Fitting a minibinder to gelsolin-like protein 2

How can one small protein satisfy backbone hydrogen-bonding groups, oily patches and charged side chains at once? That is the problem this site on gelsolin-like protein 2 from Saccostrea cucullata poses for a 70-residue binder. All structures here are modelled, and binding effects are computed from them rather than measured.

Target: MNSLPGILLNAAVVYTRDHEFYHALTEDDVPDEAENMKPKDLTVELFRLSDASGNLTFKVEKSGSVSTSDLDSKDVFIVDTKKDVFVWIGLETSVAERKNAITYAHKYLQKTDHPLLSVTCLSEGKHDRQIRMALSA

Starting binder: GIEKVYKKNSEKYSIYIYEYPDDEDDDLKKIIVIIEEKDGDFVILRYKVDEDDLDEILEQLKSFAEEILD

Predicted starting complex, target first:
């Protein structure tokens, strides 16, 4: 992708005939990009974004069998189920962790075969059912 | 409806951010970020966000847009 920012390097779909589309966007009018980006590896991955060490670190916490009990209040977590991507924000997270959550999610997704999957951002204690259901599937 | 909450251009790119309610969950908002090369291709990024976090996430997306336009 010579013509787009590097963060979009692995983007699979480019819209040229949709210029008028974004002026009157509704959910029903937005094409579903997920159909064109089916990942080959369906392993669920959990990442921890933390500044507990004094600097932000972003690390794989768990792969495979991930549950909501693996999330704790102190940090931000990214959960990639290969169908949904979640950013989960713990109640005791630092300002640095919260301010960088989306940036780290994008940096991660750029390196995958599914960079345009929708990202769902949830705070601890709200909509926990959504992430629990996604992990149970 | 859809609300445009950000529009900014540089010589190479135009970036738009739209916010609208989720049809299935009143406590969630949807965000669409459109990154368009001038007279060319564009990409659409999609987010669902807890309404309580909406302002903080929009600030992050606007900061992300500023980095791209810079």
């Amino acid at each position: 992708m010579n013509s787009l920012p590097g963060i979009l390097l692995n983007a699979a779909v480019v819209y040229t005939r949709d210029h008028e589309f974004y002026h009157a966007l509704t959910e029903d009018d937005v094409p579903d990009e997920a159909e064109n980006m089916k990942p080959k590896d369906l392993t669920v991955e959990l990442f921890r974004l933390s500044d507990a060490s004094g600097n932000l670190t972003f690390k794989v916490e768990k792969s495979g069998s991930v549950s909501t009990s693996d999330l704790d209040s102190k940090d931000v977590f990214i959960v990639d189920t290969k169908k949904d991507v979640f950013v989960w924000i713990g109640l005791e997270t630092s300002v640095a962790e919260r301010k960088n959550a989306i940036t780290y999610a994008h940096k991660y997704l750029q390196k995958t075969d599914h960079p345009l999957l929708s990202v769902t951002c949830l705070s601890e204690g709200k909509h926990d059912r959504q992430i629990r259901m996604a992990l149970s599937a | 409806g859809i609300e445009k909450v950000y529009k900014k251009n540089s010589e190479k790119y135009s970036i738009y951010i739209y916010e609208y309610p989720d049809d299935e969950d009143d406590d969630l908002k949807k965000i669409i970020v459109i990154i368009e090369e001038k007279d060319g291709d564009f990409v659409i990024l999609r987010y669902k966000v807890d309404e309580d976090d909406l302002d903080e996430i929009l600030e992050q997306l606007k900061s992300f847009a500023e980095e791209i336009l810079d």

Each candidate carries one or more swaps in the binder and is compared with the parent, the best design so far.

Problem: Binder L28, on the third strand, touches target H127. Could L28→F give a tighter hold?

Solution: No, the predicted hold stays similar. The ring reaches target L122 and Q130 as well, but binder K30 loses its salt bridge to target E27. Gains and losses may cancel, and the parent stands.

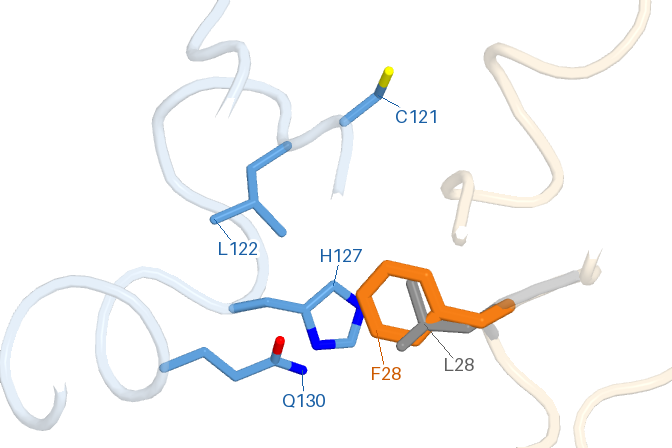
L28→F near target L122, H127 and Q130, with the old side chain gray, the new one orange and target residues blue. Throughout, dashed lines are the polar contacts of just the one model drawn; a bond that most other predictions lack is treated as absent in the text.

Problem: Binder F64, in the helix, has no steady target contact. With F64→W, does the binder hold on any differently?

Solution: Not really; the prediction is much as before. The larger ring meets target H106, apparently adding too little to matter.

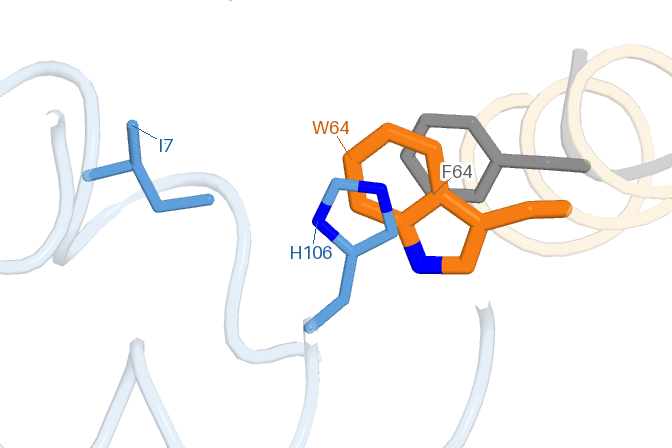
F64→W with target I7 and H106.

Problem: Binder I68, near the helix end, rests against target P5. True or false: I68→L weakens binding.

Solution: False; predicted binding barely shifts. Leucine touches target L4 instead, probably trading one hydrophobic contact for its equivalent.

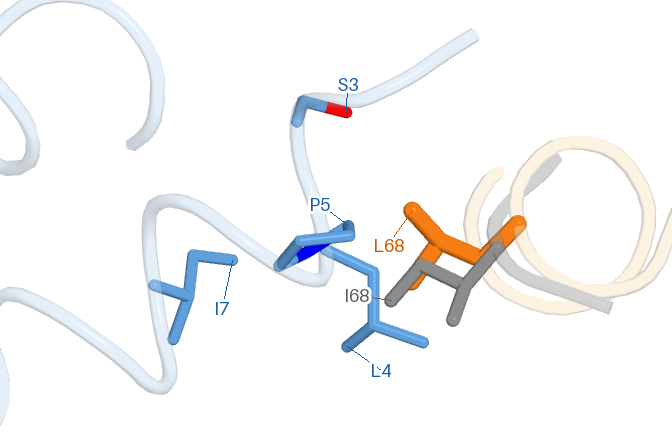
I68→L with target L4, P5 and I7.

Problem: Binder D52, in the helix, forms a salt bridge with target K126. Is the effect of D52→E on affinity positive, negative or null?

Solution: Null, as modelled. Glutamate keeps the bridge and adds a hydrogen bond to target S123. Either acid seems to serve.

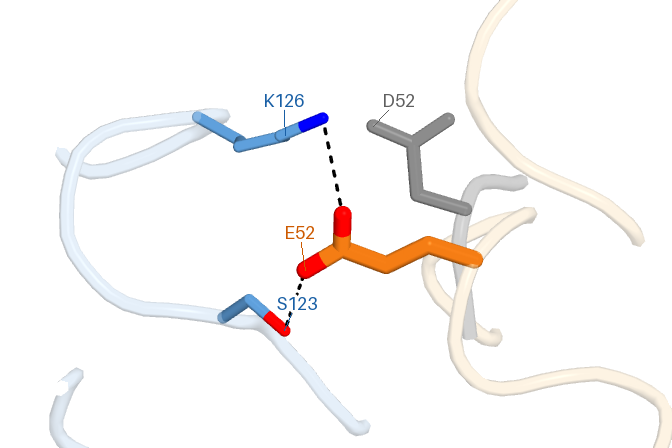
D52→E with target S123 and K126.

Problem: Binder V43, on the fourth strand, contacts target L8 and L116. Identify the impact of V43→I on binding strength.

Solution: Predicted strength is essentially unaffected. Isoleucine keeps target L8 and exchanges L116 for I7, suggesting that this oily patch accepts either branched residue.

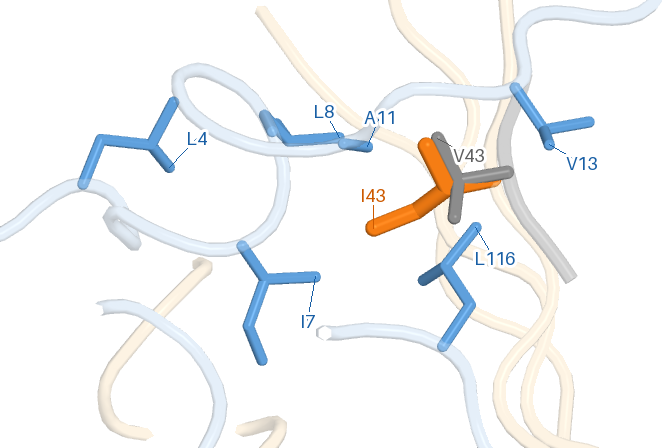
V43→I with target I7, L8 and L116.

Problem: Binder Y16, on the second strand, has no steady target contact. Could Y16→M tighten the hold?

Solution: No, the computed hold stays similar. Methionine only grazes target Y22, so this position probably contributes little. The starting design remains the parent.

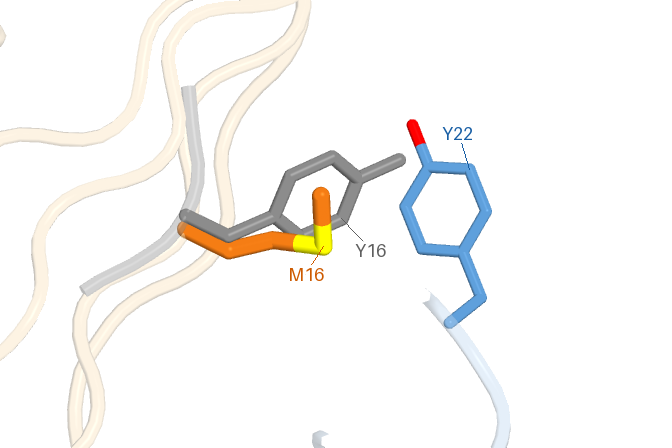
Y16→M with target Y22.

Problem: Binder K48, on the fourth strand, makes backbone hydrogen bonds with target V119 and C121 and lies against T120. Does K48→L change the hold?

Solution: Yes, it is predicted to hold on better, and this candidate becomes the parent. The same contacts persist, so they do not explain the gain. Plausibly, leucine covers target T120 without the cost of partly burying a charge.

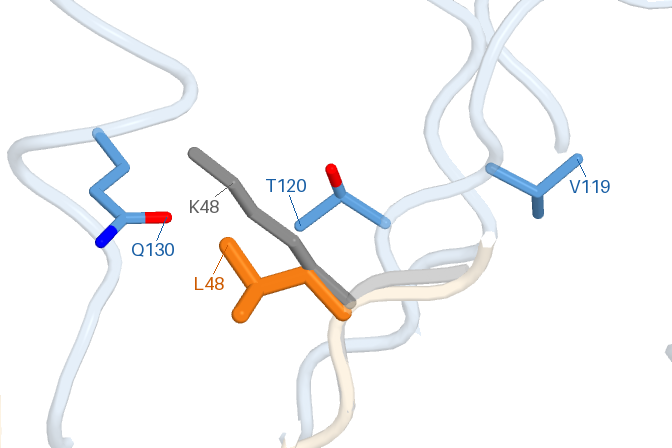
K48→L with target V119, T120 and Q130.

Problem: In the parent carrying L48, binder L28 still touches target H127. True or false: L28→F makes this a weaker binder.

Solution: True, it is predicted to be weaker. Phenylalanine contacts target L122 and H127. The swap was neutral before, so the ring may fit less comfortably with binder L48 nearby.

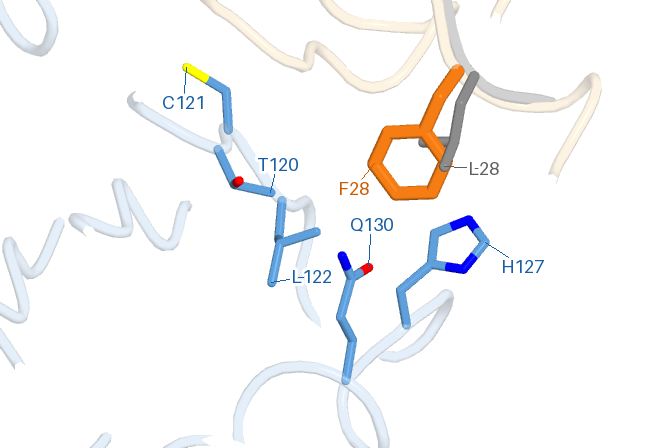
L28→F with target T120, L122 and H127.

Problem: Binder F42, on the fourth strand, shares a backbone hydrogen bond with target Y15 and nestles among Y15, T16, H19, F21 and Y22. Is the effect of F42→L on affinity positive, negative or null?

Solution: Negative, by prediction. Leucine touches only target Y15 and F21, and the backbone bond disappears. This aromatic pocket probably needs a broad ring to fill it.

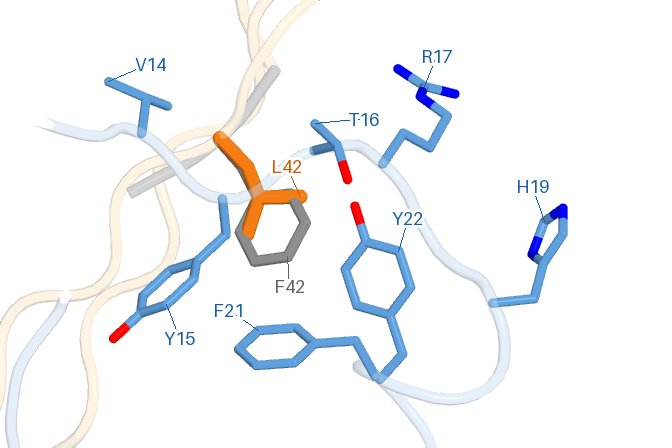
F42→L with target Y15, T16, H19, F21 and Y22.

Problem: Binder L28 touches target H127, and binder D53, in the helix, hydrogen-bonds to target S123. Identify the impact of L28→R + D53→S on binding strength.

Solution: Predicted strength decreases. Arginine stays against target H127 and hydrogen-bonds to Q130, while serine keeps the bond to S123. These contacts do not explain the loss, and neither swap can be blamed alone.

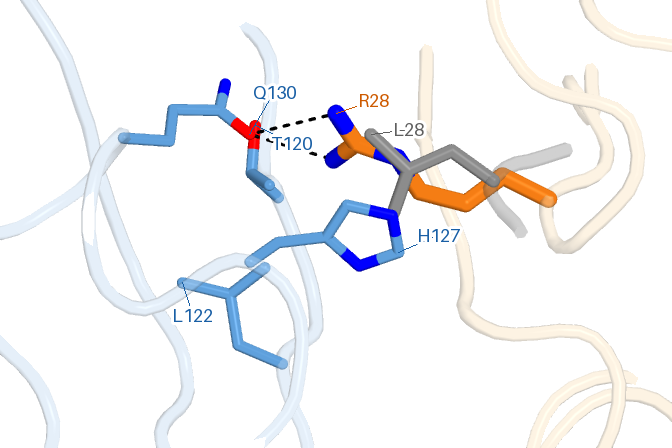
L28→R with target L122, H127 and Q130.

Problem: Binder D23, in a loop, has no steady target contact, while binder D50, on the fourth strand, makes a backbone hydrogen bond with target C121. Could D23→Y + D50→E give a tighter hold?

Solution: Yes, a tighter hold is predicted, and both swaps enter the parent. Binder Y23 finds no steady partner. Binder E50 gives up the C121 bond but lies against target L122, K126 and H127, hydrogen-bonding to H127 and the S123 backbone. Its longer reach is a plausible cause, though neither swap is tested alone.

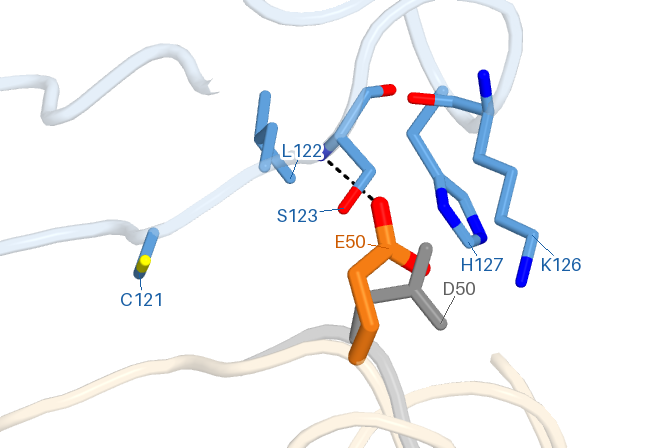
D50→E with target L122, S123, K126 and H127.

Problem: Binder L28 now shares target H127 with binder E50. If we swap in L28→F here, does the hold change?

Solution: Yes, it loses much of its predicted hold. The ring touches target L122, H127 and Q130, and binder D27 replaces D25 in hydrogen-bonding to H127. With binder L48 and E50 close by, this corner may be too crowded for phenylalanine.

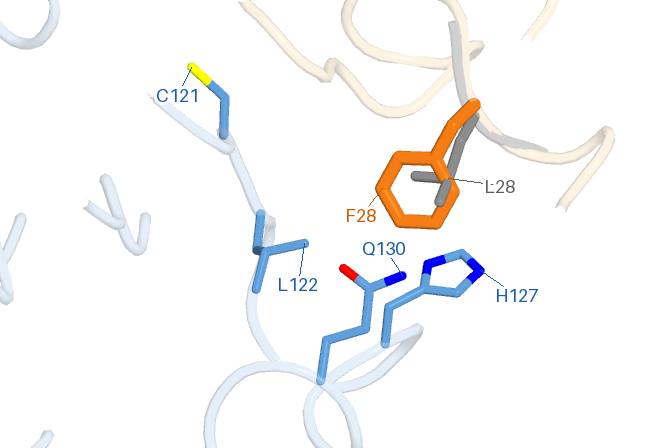
L28→F with target C121, L122, H127 and Q130.

Problem: Binder E67, late in the helix, has no steady target contact. True or false: E67→D weakens binding.

Solution: True, predicted binding weakens. Aspartate also lacks a steady partner, so contacts offer no explanation. Its poorer tendency to form helices is one possibility.

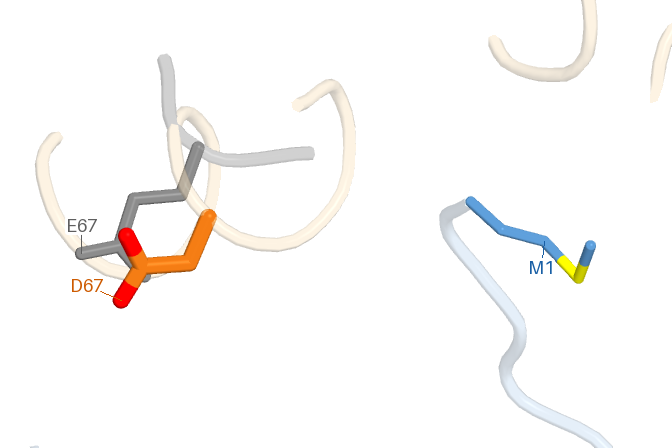
E67→D with target M1.

Problem: Binder Q60, in the helix, hydrogen-bonds to the backbone of target R98 and I102 and lies against K99 and I102. Is the effect of Q60→S on affinity positive, negative or null?

Solution: Strongly negative in the prediction. Serine merely brushes target K99, I102 and T103, and the hydrogen bonds vanish. It is polar, but probably too short to span the gap between the helices.

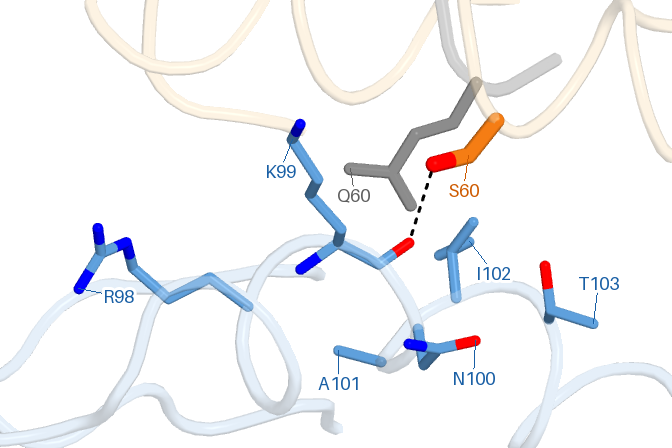
Q60→S with target R98, K99, I102 and T103.

Problem: Binder L28 remains against target H127. Identify the impact of L28→E on binding strength.

Solution: Predicted strength falls sharply. The complex cannot be modelled reliably, so the new contacts are unknown. Another acid near binder D25 and E50 might be repelled where compact, uncharged leucine fits.

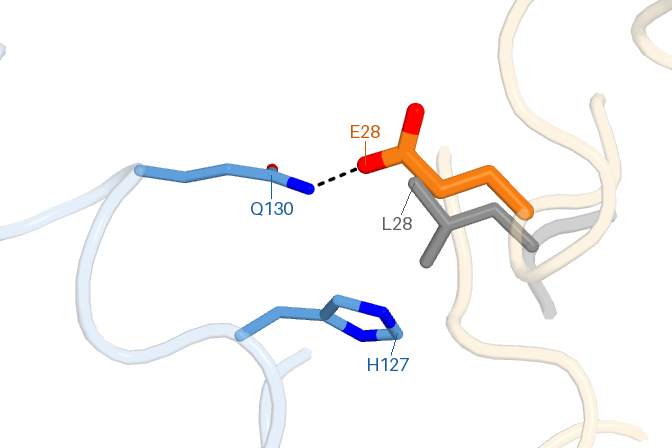
L28→E with target H127 and Q130.

Problem: Binder L28 touches target H127, and binder D53 hydrogen-bonds to target S123. Could L28→F + D53→E tighten the hold?

Solution: No, the predicted hold is far looser. Phenylalanine again meets target L122, H127 and Q130, while glutamate keeps the S123 bond and touches I89. L28→F alone is already very costly in this parent, so the result says little about D53→E.

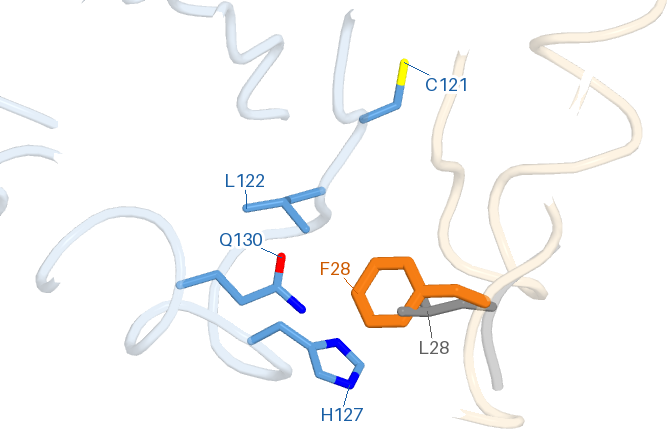
L28→F with target L122, H127 and Q130.

Problem: Binder E56, in the helix, lightly touches target R98 and K99. With E56→K, does the binder hold on any differently?

Solution: Yes, it is predicted to lose hold badly. Lysine makes no steady contact. Facing these basic residues, reversing the charge probably turns attraction into repulsion, which can act without close contact.

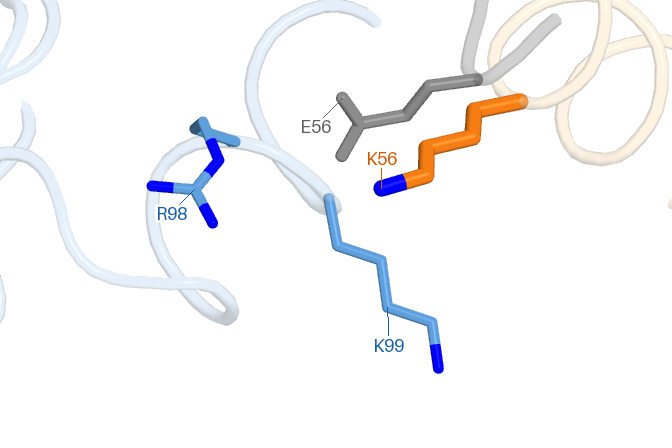
E56→K with target R98 and K99.

Problem: Binder Y47, on the fourth strand, hydrogen-bonds to target H106 and leans against H106 and V119. True or false: Y47→H weakens binding.

Solution: False, it becomes a stronger binder in the prediction, and the swap is kept. Histidine retains the hydrogen bond and contact with target H106 but leaves V119. The smaller ring may fit more easily, though the contacts alone do not show why.

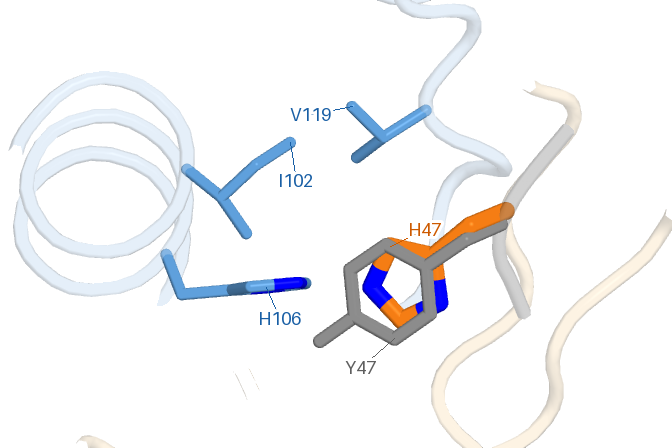
Y47→H with target I102, H106 and V119.

The best design overall carries D23→Y + Y47→H + K48→L + D50→E. It is predicted to bind far better than the start, with a confidently modelled interface.

Final binder: GIEKVYKKNSEKYSIYIYEYPDYEDDDLKKIIVIIEEKDGDFVILRHLVEEDDLDEILEQLKSFAEEILD

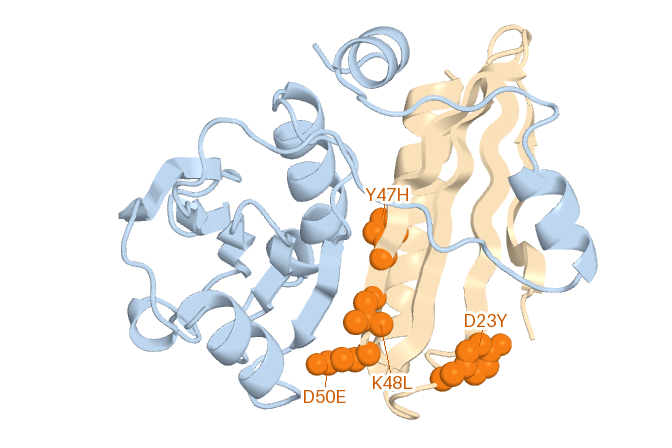
The whole final complex, with the target pale blue, the binder pale orange and side chains that differ from the start as orange spheres.

The predictions favor a binder whose fourth strand pairs with the target backbone at Y15, V119 and C121. Along that strand, they favor a broad aromatic ring at binder 42 for the pocket around target F21 and Y22, histidine at 47 against target H106, and leucine at 48 over target T120. Glutamate at binder 50 reaches target S123 and H127, although its apparent benefit comes together with tyrosine at 23.

On the binder's helix, the predictions favor an acid at 56 facing target R98 and K99, and a long polar glutamine at 60 that reaches the target backbone. Binder 28 is best left as leucine beside target H127. Similar side chains appear interchangeable at binder 43, 52, 64 and 68, at least in the starting design.

The changes to avoid, by these predictions, are shortening binder 42, 60 or 67, placing a positive charge at 56, and putting an acid at 28, or a bulky ring there once its neighbors fill that corner.